# Fitting a helical minibinder to a CsbD family protein

The binder covered a mostly helical surface of a CsbD family protein: an aromatic patch bordered by charged side chains and both ends of the target chain.

Target sequence: MNRDQMEGNWKQFTGKVKEQWGKLTDDDLDQIGGKREQLEGKIQERYGKSKEDARRDVDSWFDRNGW

Starting 82-residue minibinder: SSSDLLDYLYRTMEQIDDTVEEVARNGGSRSAKRRAEAYLRRLARRQRRRLAAAEDGSEAANVDFNILILLVNAKERLEALQ

Predicted starting complex, target first:
């Protein structure tokens, strides 16, 4: 997969991210770019959560919304 | 290596796409959809285990995370089929 395919995949996903984490800005989503650590970092920054809590929130989201 | 990770990502994306497209070619039949869901659910469990084992910030973690995103998008694609 090249960057264009990963970027398209991420862009399809950002609507769901904004639905769950409404404090994330469009600039935040661009910076995340499909990287887990970046998503967790933005959640930490915008919601004042620890890294561990941000990871737990992301894992829980996948449990509810994925397979 | 980076090349191996990209190959894995490409092959996995192709498998996911083929799975969804097979259901579409069968007119969204309920039995085909159930088989696809079973397969994608097993793949998702594997990818979650791989991501949990991967080093934070590594290429492997990014690949595994993107496969989970592909799987969420695939679930939505399947749910849209009639």

All structures and binding effects here were computed, not measured in a laboratory. Each round mutated the working design, the best binder so far. Residues are the binder's unless assigned to the target.

## The aromatic patch and its rim

In round 1, binding was predicted to improve if Leu6Glu, Ala44Ile and Val72Ala were made. On helix 3, Val72 had touched target Phe13, Lys16, Trp61 and Phe62; alanine kept target Phe13 and met target Trp67. Ile44 on helix 2 retained contact with that tryptophan, and Arg48 joined it, while Glu6 on helix 1 had no steady partner. Shrinking one side chain and enlarging another may have seated the ring better. All three mutations were carried forward.

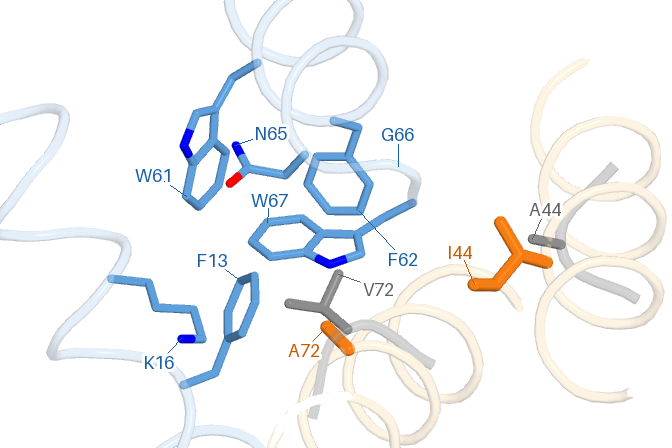
Val72Ala and Ala44Ile near target Phe13, Phe62 and Trp67, with old side chains gray, new ones orange and target residues blue. Dashes in these pictures mark polar contacts in a single prediction; the discussion ignores those that don't recur across predictions.

Given Phe65Leu, Asn66His and Glu76Leu, round 2 was expected to fall far short of the working design. Phe65 had lain against target Gly34, Lys35, Arg36 and Phe62, Asn66 had hydrogen-bonded to target Asn9 and Gly34, and Glu76 had paired with target Lys16. The variant could not be placed reliably, leaving its contacts unknown.

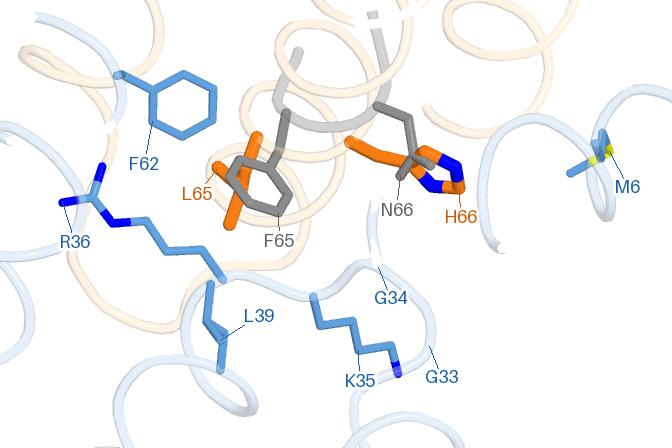
Phe65Leu and Asn66His near target Gly34, Lys35, Arg36 and Phe62.

Where round 3 made Asn62Ser, Phe65Lys and Ala72Leu, predicted affinity dropped sharply. Asn62 had rested on target Lys35, but no dependable arrangement emerged for the variant. A lysine at 65 may have been poorly suited to a packed site beside positive target Lys35 and Arg36.

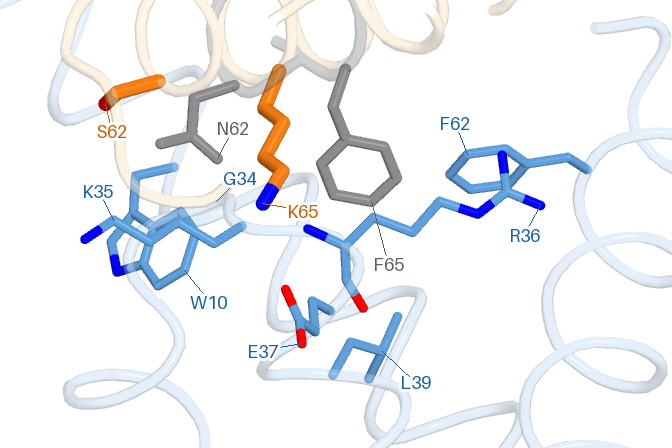
Phe65Lys and Asn62Ser near target Lys35, Arg36 and Phe62.

With Leu68Lys, Leu70Phe and Glu76Arg in place, round 4 was predicted to underperform badly. Positions 68 and 70 still touched target Phe62 and Asn9, respectively. Arg76 hydrogen-bonded to the backbone of target Gln12 but replaced the salt bridge to target Lys16 with a like charge, a plausible penalty.

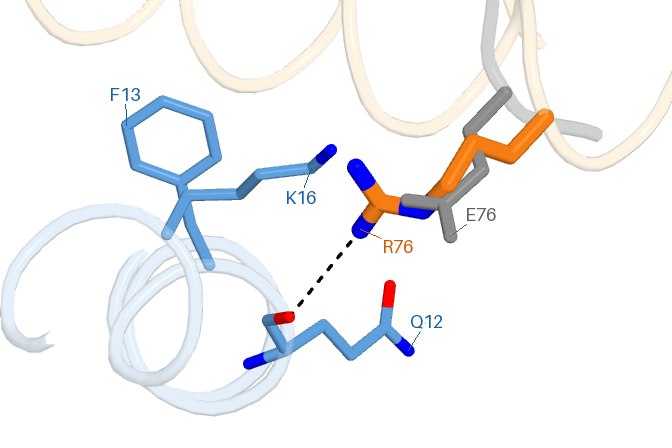
Glu76Arg near target Gln12, Phe13 and Lys16.

In round 5, computed binding was much poorer if Leu51Asp, Asp56Glu and Phe65Ser were made. Leu51 had leaned on target Arg36, and loop residue Asp56 had paired with target Arg55. The new complex was too uncertain to read, though losing two hydrophobic side chains probably cost packing.

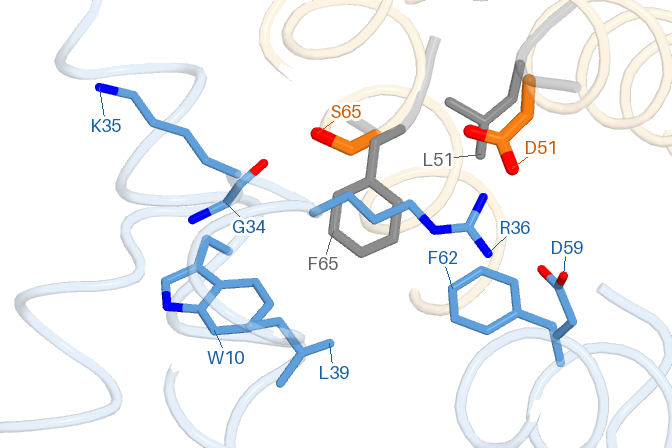
Phe65Ser and Leu51Asp overlaid on the earlier pose, near target Arg36 and Phe62.

Given Ile44Val, Ile69Met and Glu76Asn, round 6 was expected to trail the working design by a wide margin. Met69 kept target Trp10 and Phe13 but exchanged target Asn9 for Phe62. Val44 still met target Trp67, which Arg48 and Ala72 lost, and neutral Asn76 only grazed target Lys16. Both the repacking and the missing salt bridge may have mattered.

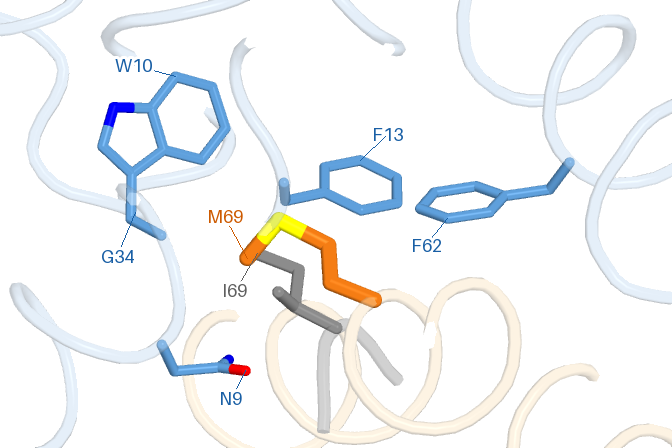
Ile69Met among target Asn9, Trp10, Phe13 and Phe62.

Where round 7 made Leu51Arg, Asp56Thr and Asn66Gln, modelled affinity fell. Arg51 left target Arg36 for target Phe62, Asp63 and the Trp67 backbone. Thr56 touched target Arg55 without a salt bridge, and Gln66 kept the hydrogen bond to target Gly34 but not Asn9. The new charge pair with target Asp63 apparently did not compensate.

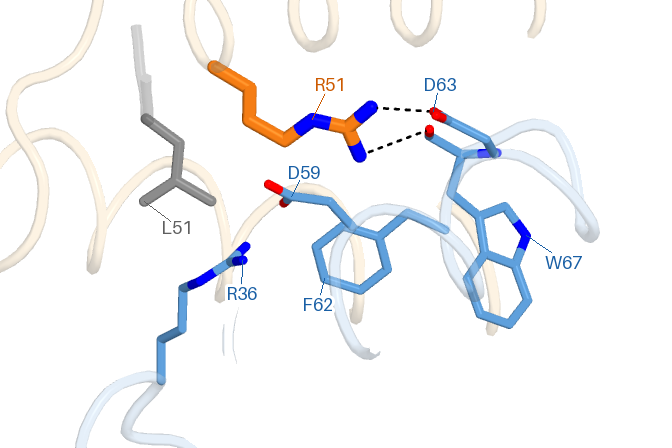
Leu51Arg near target Arg36, Phe62, Asp63 and Trp67.

## The target's chain ends and nearby helices

With Leu9Ala, Arg48Met and Phe65Gln in place, round 8 was predicted to bind far more weakly. Leu9 had touched target Met6, while Arg48 had held target Trp67 and formed salt bridges with target Asp59 and Asp63. Methionine could not supply that charge, nor glutamine an aromatic ring, and no trustworthy placement emerged.

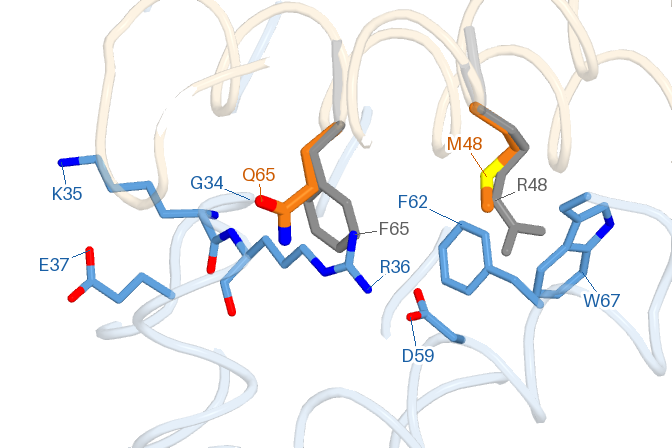
Phe65Gln and Arg48Met overlaid on the earlier pose, near target Arg36, Asp59, Phe62 and Trp67.

In round 9, binding was expected to be poorer if Glu6Thr, Ile44Phe and Ile69Leu were made. Thr6 brushed target Met1, Phe44 spread from target Trp67 onto Phe62 and Gly66, and Leu69 traded target Asn9 for Trp61 and Phe62. Arg48 lost target Trp67, so the broader packing may have displaced something more useful.

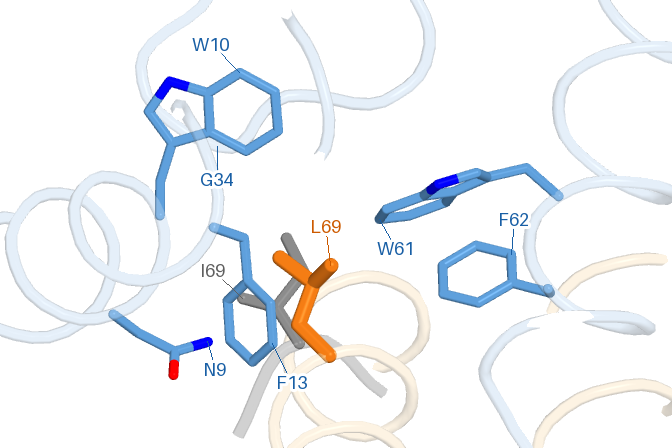
Ile69Leu among target Asn9, Trp10, Phe13, Trp61 and Phe62.

Given Tyr10Leu, Arg48Asn and Phe65Ser, round 10 was expected to fall far below the working design. The mutations removed the ring resting on target Met1, the charge facing the target's aspartates and the ring beside target Phe62. As with every earlier replacement of Phe65, the binding geometry was unresolved.

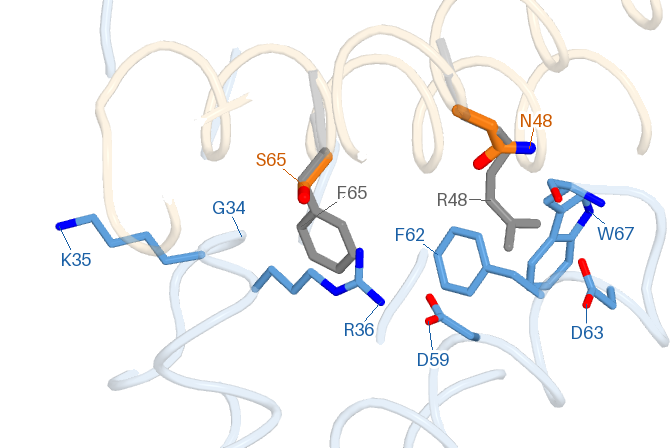
Phe65Ser and Arg48Asn overlaid on the earlier pose, near target Phe62, Asp63 and Trp67.

Where round 11 made Asp18Gly, Asp64Tyr and Leu70Val, predicted affinity climbed. Val70 kept target Asn9 and added Met6, a suitable hydrophobic partner. Tyr10 gained target Asn2 and Arg3, and Asp17 reached target Met1, although Leu9 lost target Met6 and hydrogen bonds to target Gly34 and Gln12 disappeared. Positions 18 and 64 had no steady target contact before or after, but indirect effects remained possible. All three mutations entered the working design.

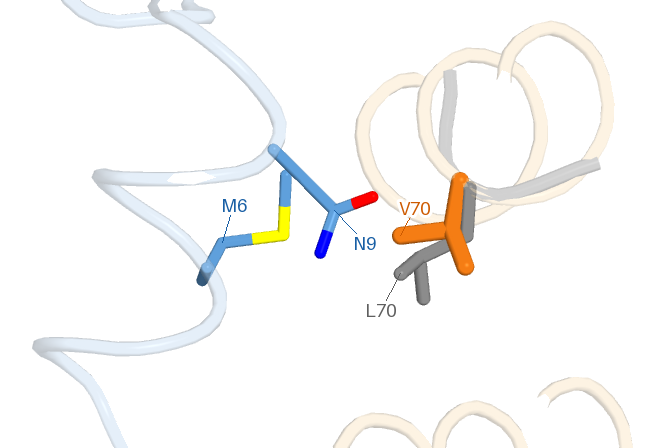
Leu70Val beside target Met6 and Asn9.

With Tyr10Trp, Asn66Arg and Ala72Leu in place, round 12 was predicted to greatly underperform this new working design. Trp10 lost target Met1 and Arg3 while gaining Met6, and Leu72 kept alanine's partners. Arg66 added hydrogen bonds to the backbone of target Gly33 and Gly34, but its charge lay close to target Lys35 and may have been repelled.

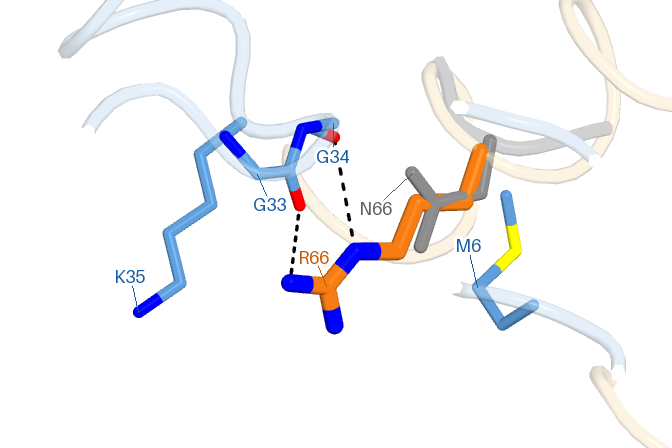
Asn66Arg near target Met6, Gly33, Gly34 and Lys35.

In round 13, modelled binding was much poorer if Glu14Ser, Asp17Asn and Ala72Val were made. Position 14 still skimmed target Met1, which Asn17 lost. The restored Val72 met target Lys16 and Phe62 in place of Trp67, and Arg48 stopped packing against that ring. This fitted a preference for alanine without isolating it.

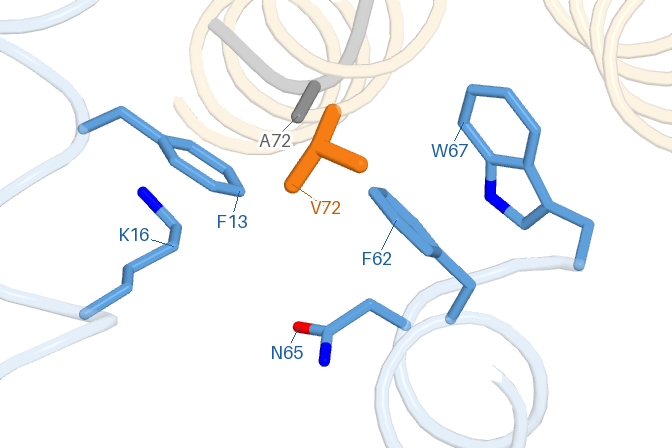
Ala72Val among target Phe13, Lys16, Phe62 and Trp67.

Given Met13Trp, Arg48His and Phe65Lys, round 14 was expected to lag far behind the working design. Flexible Met13 had nestled among target Met1, Gln5 and Met6, where tryptophan might have been too bulky. No credible complex was available to check this, and losing Phe65 or Arg48 offered other explanations.

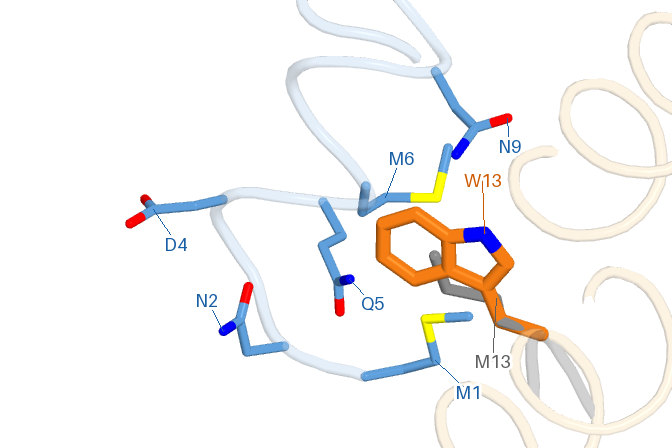
Met13Trp overlaid on the earlier pose, near target Met1, Gln5 and Met6.

## Polar edges and the terminal tryptophan

Where round 15 made Arg48Lys, Asp56Tyr and Ala72Met, computed affinity fell steeply. Lys48 preserved the salt bridge to target Asp63, but both it and Met72 lost target Trp67. Tyr56 gave up the charge pairing with target Arg55 and hydrogen-bonded to target Glu40. Arginine's flat end group may have offered more than charge at 48.

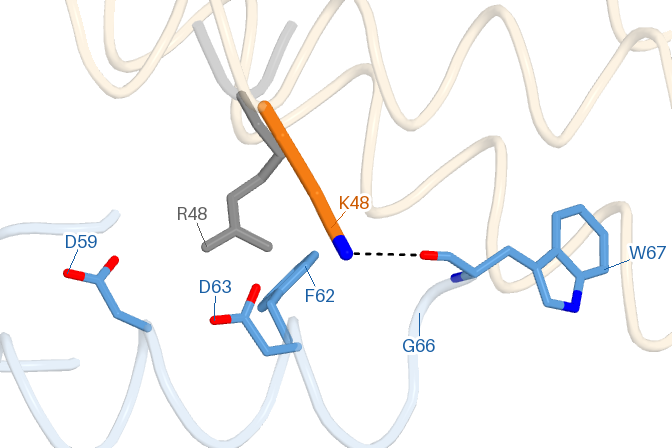
Arg48Lys near target Asp59, Asp63 and Trp67.

With Tyr10Leu, Asp56Glu and Val70Tyr in place, round 16 was predicted to bind much less well. Leu10 lost target Asn2 and Arg3, and Tyr70 lost target Met6. The longer Glu56 paired with target Lys51 as well as Arg55, but approached target Glu37 and Glu40, possibly offsetting that gain.

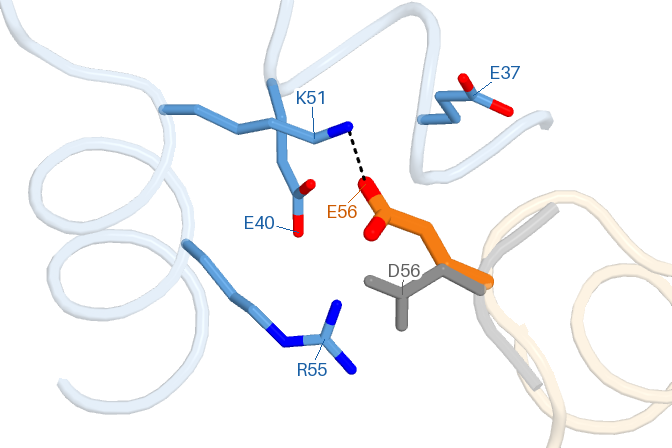
Asp56Glu among target Glu37, Glu40, Lys51 and Arg55.

In round 17, binding was expected to be far poorer if Ile44Ala, Tyr64Asp and Asn73Val were made. Ala44 still touched target Trp67, and position 64 remained without a steady partner. Nonpolar Val73 could not reproduce asparagine's hydrogen bonds to target Asn9. The binder shifted and Tyr10 lost its contacts, suggesting those bonds had helped align it.

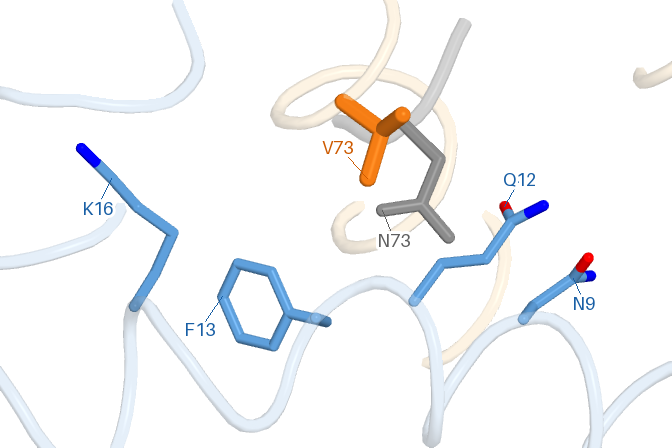
Asn73Val near target Asn9, Gln12 and Phe13.

Given Glu6Gln, Glu14Arg and Ile44Leu, round 18 was expected to fall far short of the working design. Gln6 lost the salt bridge that Glu6 had by then formed with target Arg3, and Arg14 had no steady partner. Leu44 stayed on target Trp67, but that ring now met Glu37, Leu40 and Arg41 instead of Arg48 and Ala72, apparently a less favorable setting.

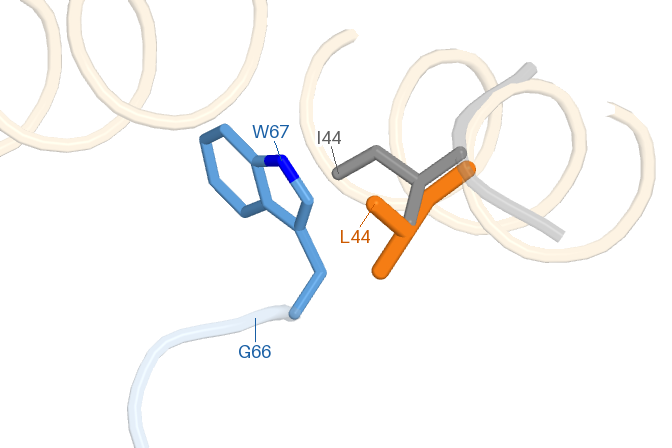
Ile44Leu beside target Gly66 and Trp67.

## The whole interface

The best design came from round 11 and was predicted to bind far better than the start. It carried Leu6Glu, Asp18Gly, Ala44Ile, Asp64Tyr, Leu70Val and Val72Ala.

Final sequence: SSSDLEDYLYRTMEQIDGTVEEVARNGGSRSAKRRAEAYLRRLIRRQRRRLAAAEDGSEAANVYFNILIVLANAKERLEALQ

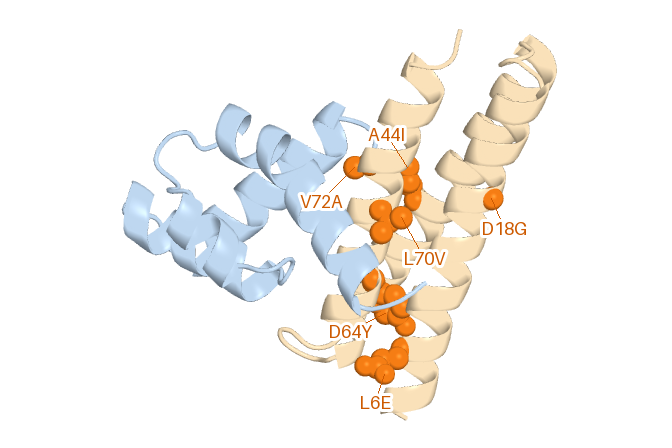
The final complex, with the target pale blue, the binder pale orange and side chains that differ from the start as orange spheres.

Because mutations came in groups, individual preferences remained inferences. The predictions favored a hydrophobic face on helix 3: aromatic Phe65 between target Gly34–Arg36 and Phe62, Leu68 alongside, Ile69 against target Trp10 and Phe13, and compact Val70 on target Met6. They favored holding target Trp67 with branched Ile44, Arg48 and small Ala72, and covering the target's N-terminus with Tyr10 and Met13.

Around this core, they favored Asn73 hydrogen-bonding to target Asn9, Arg48 pairing with target Asp63, and acidic Glu6, Asp56 and Glu76 facing target Arg3, Arg55 and Lys16, respectively. They disfavored replacing Phe65 or Ile44, enlarging Ala72, and bringing like charges near target Lys16, Lys35, Glu37 or Glu40.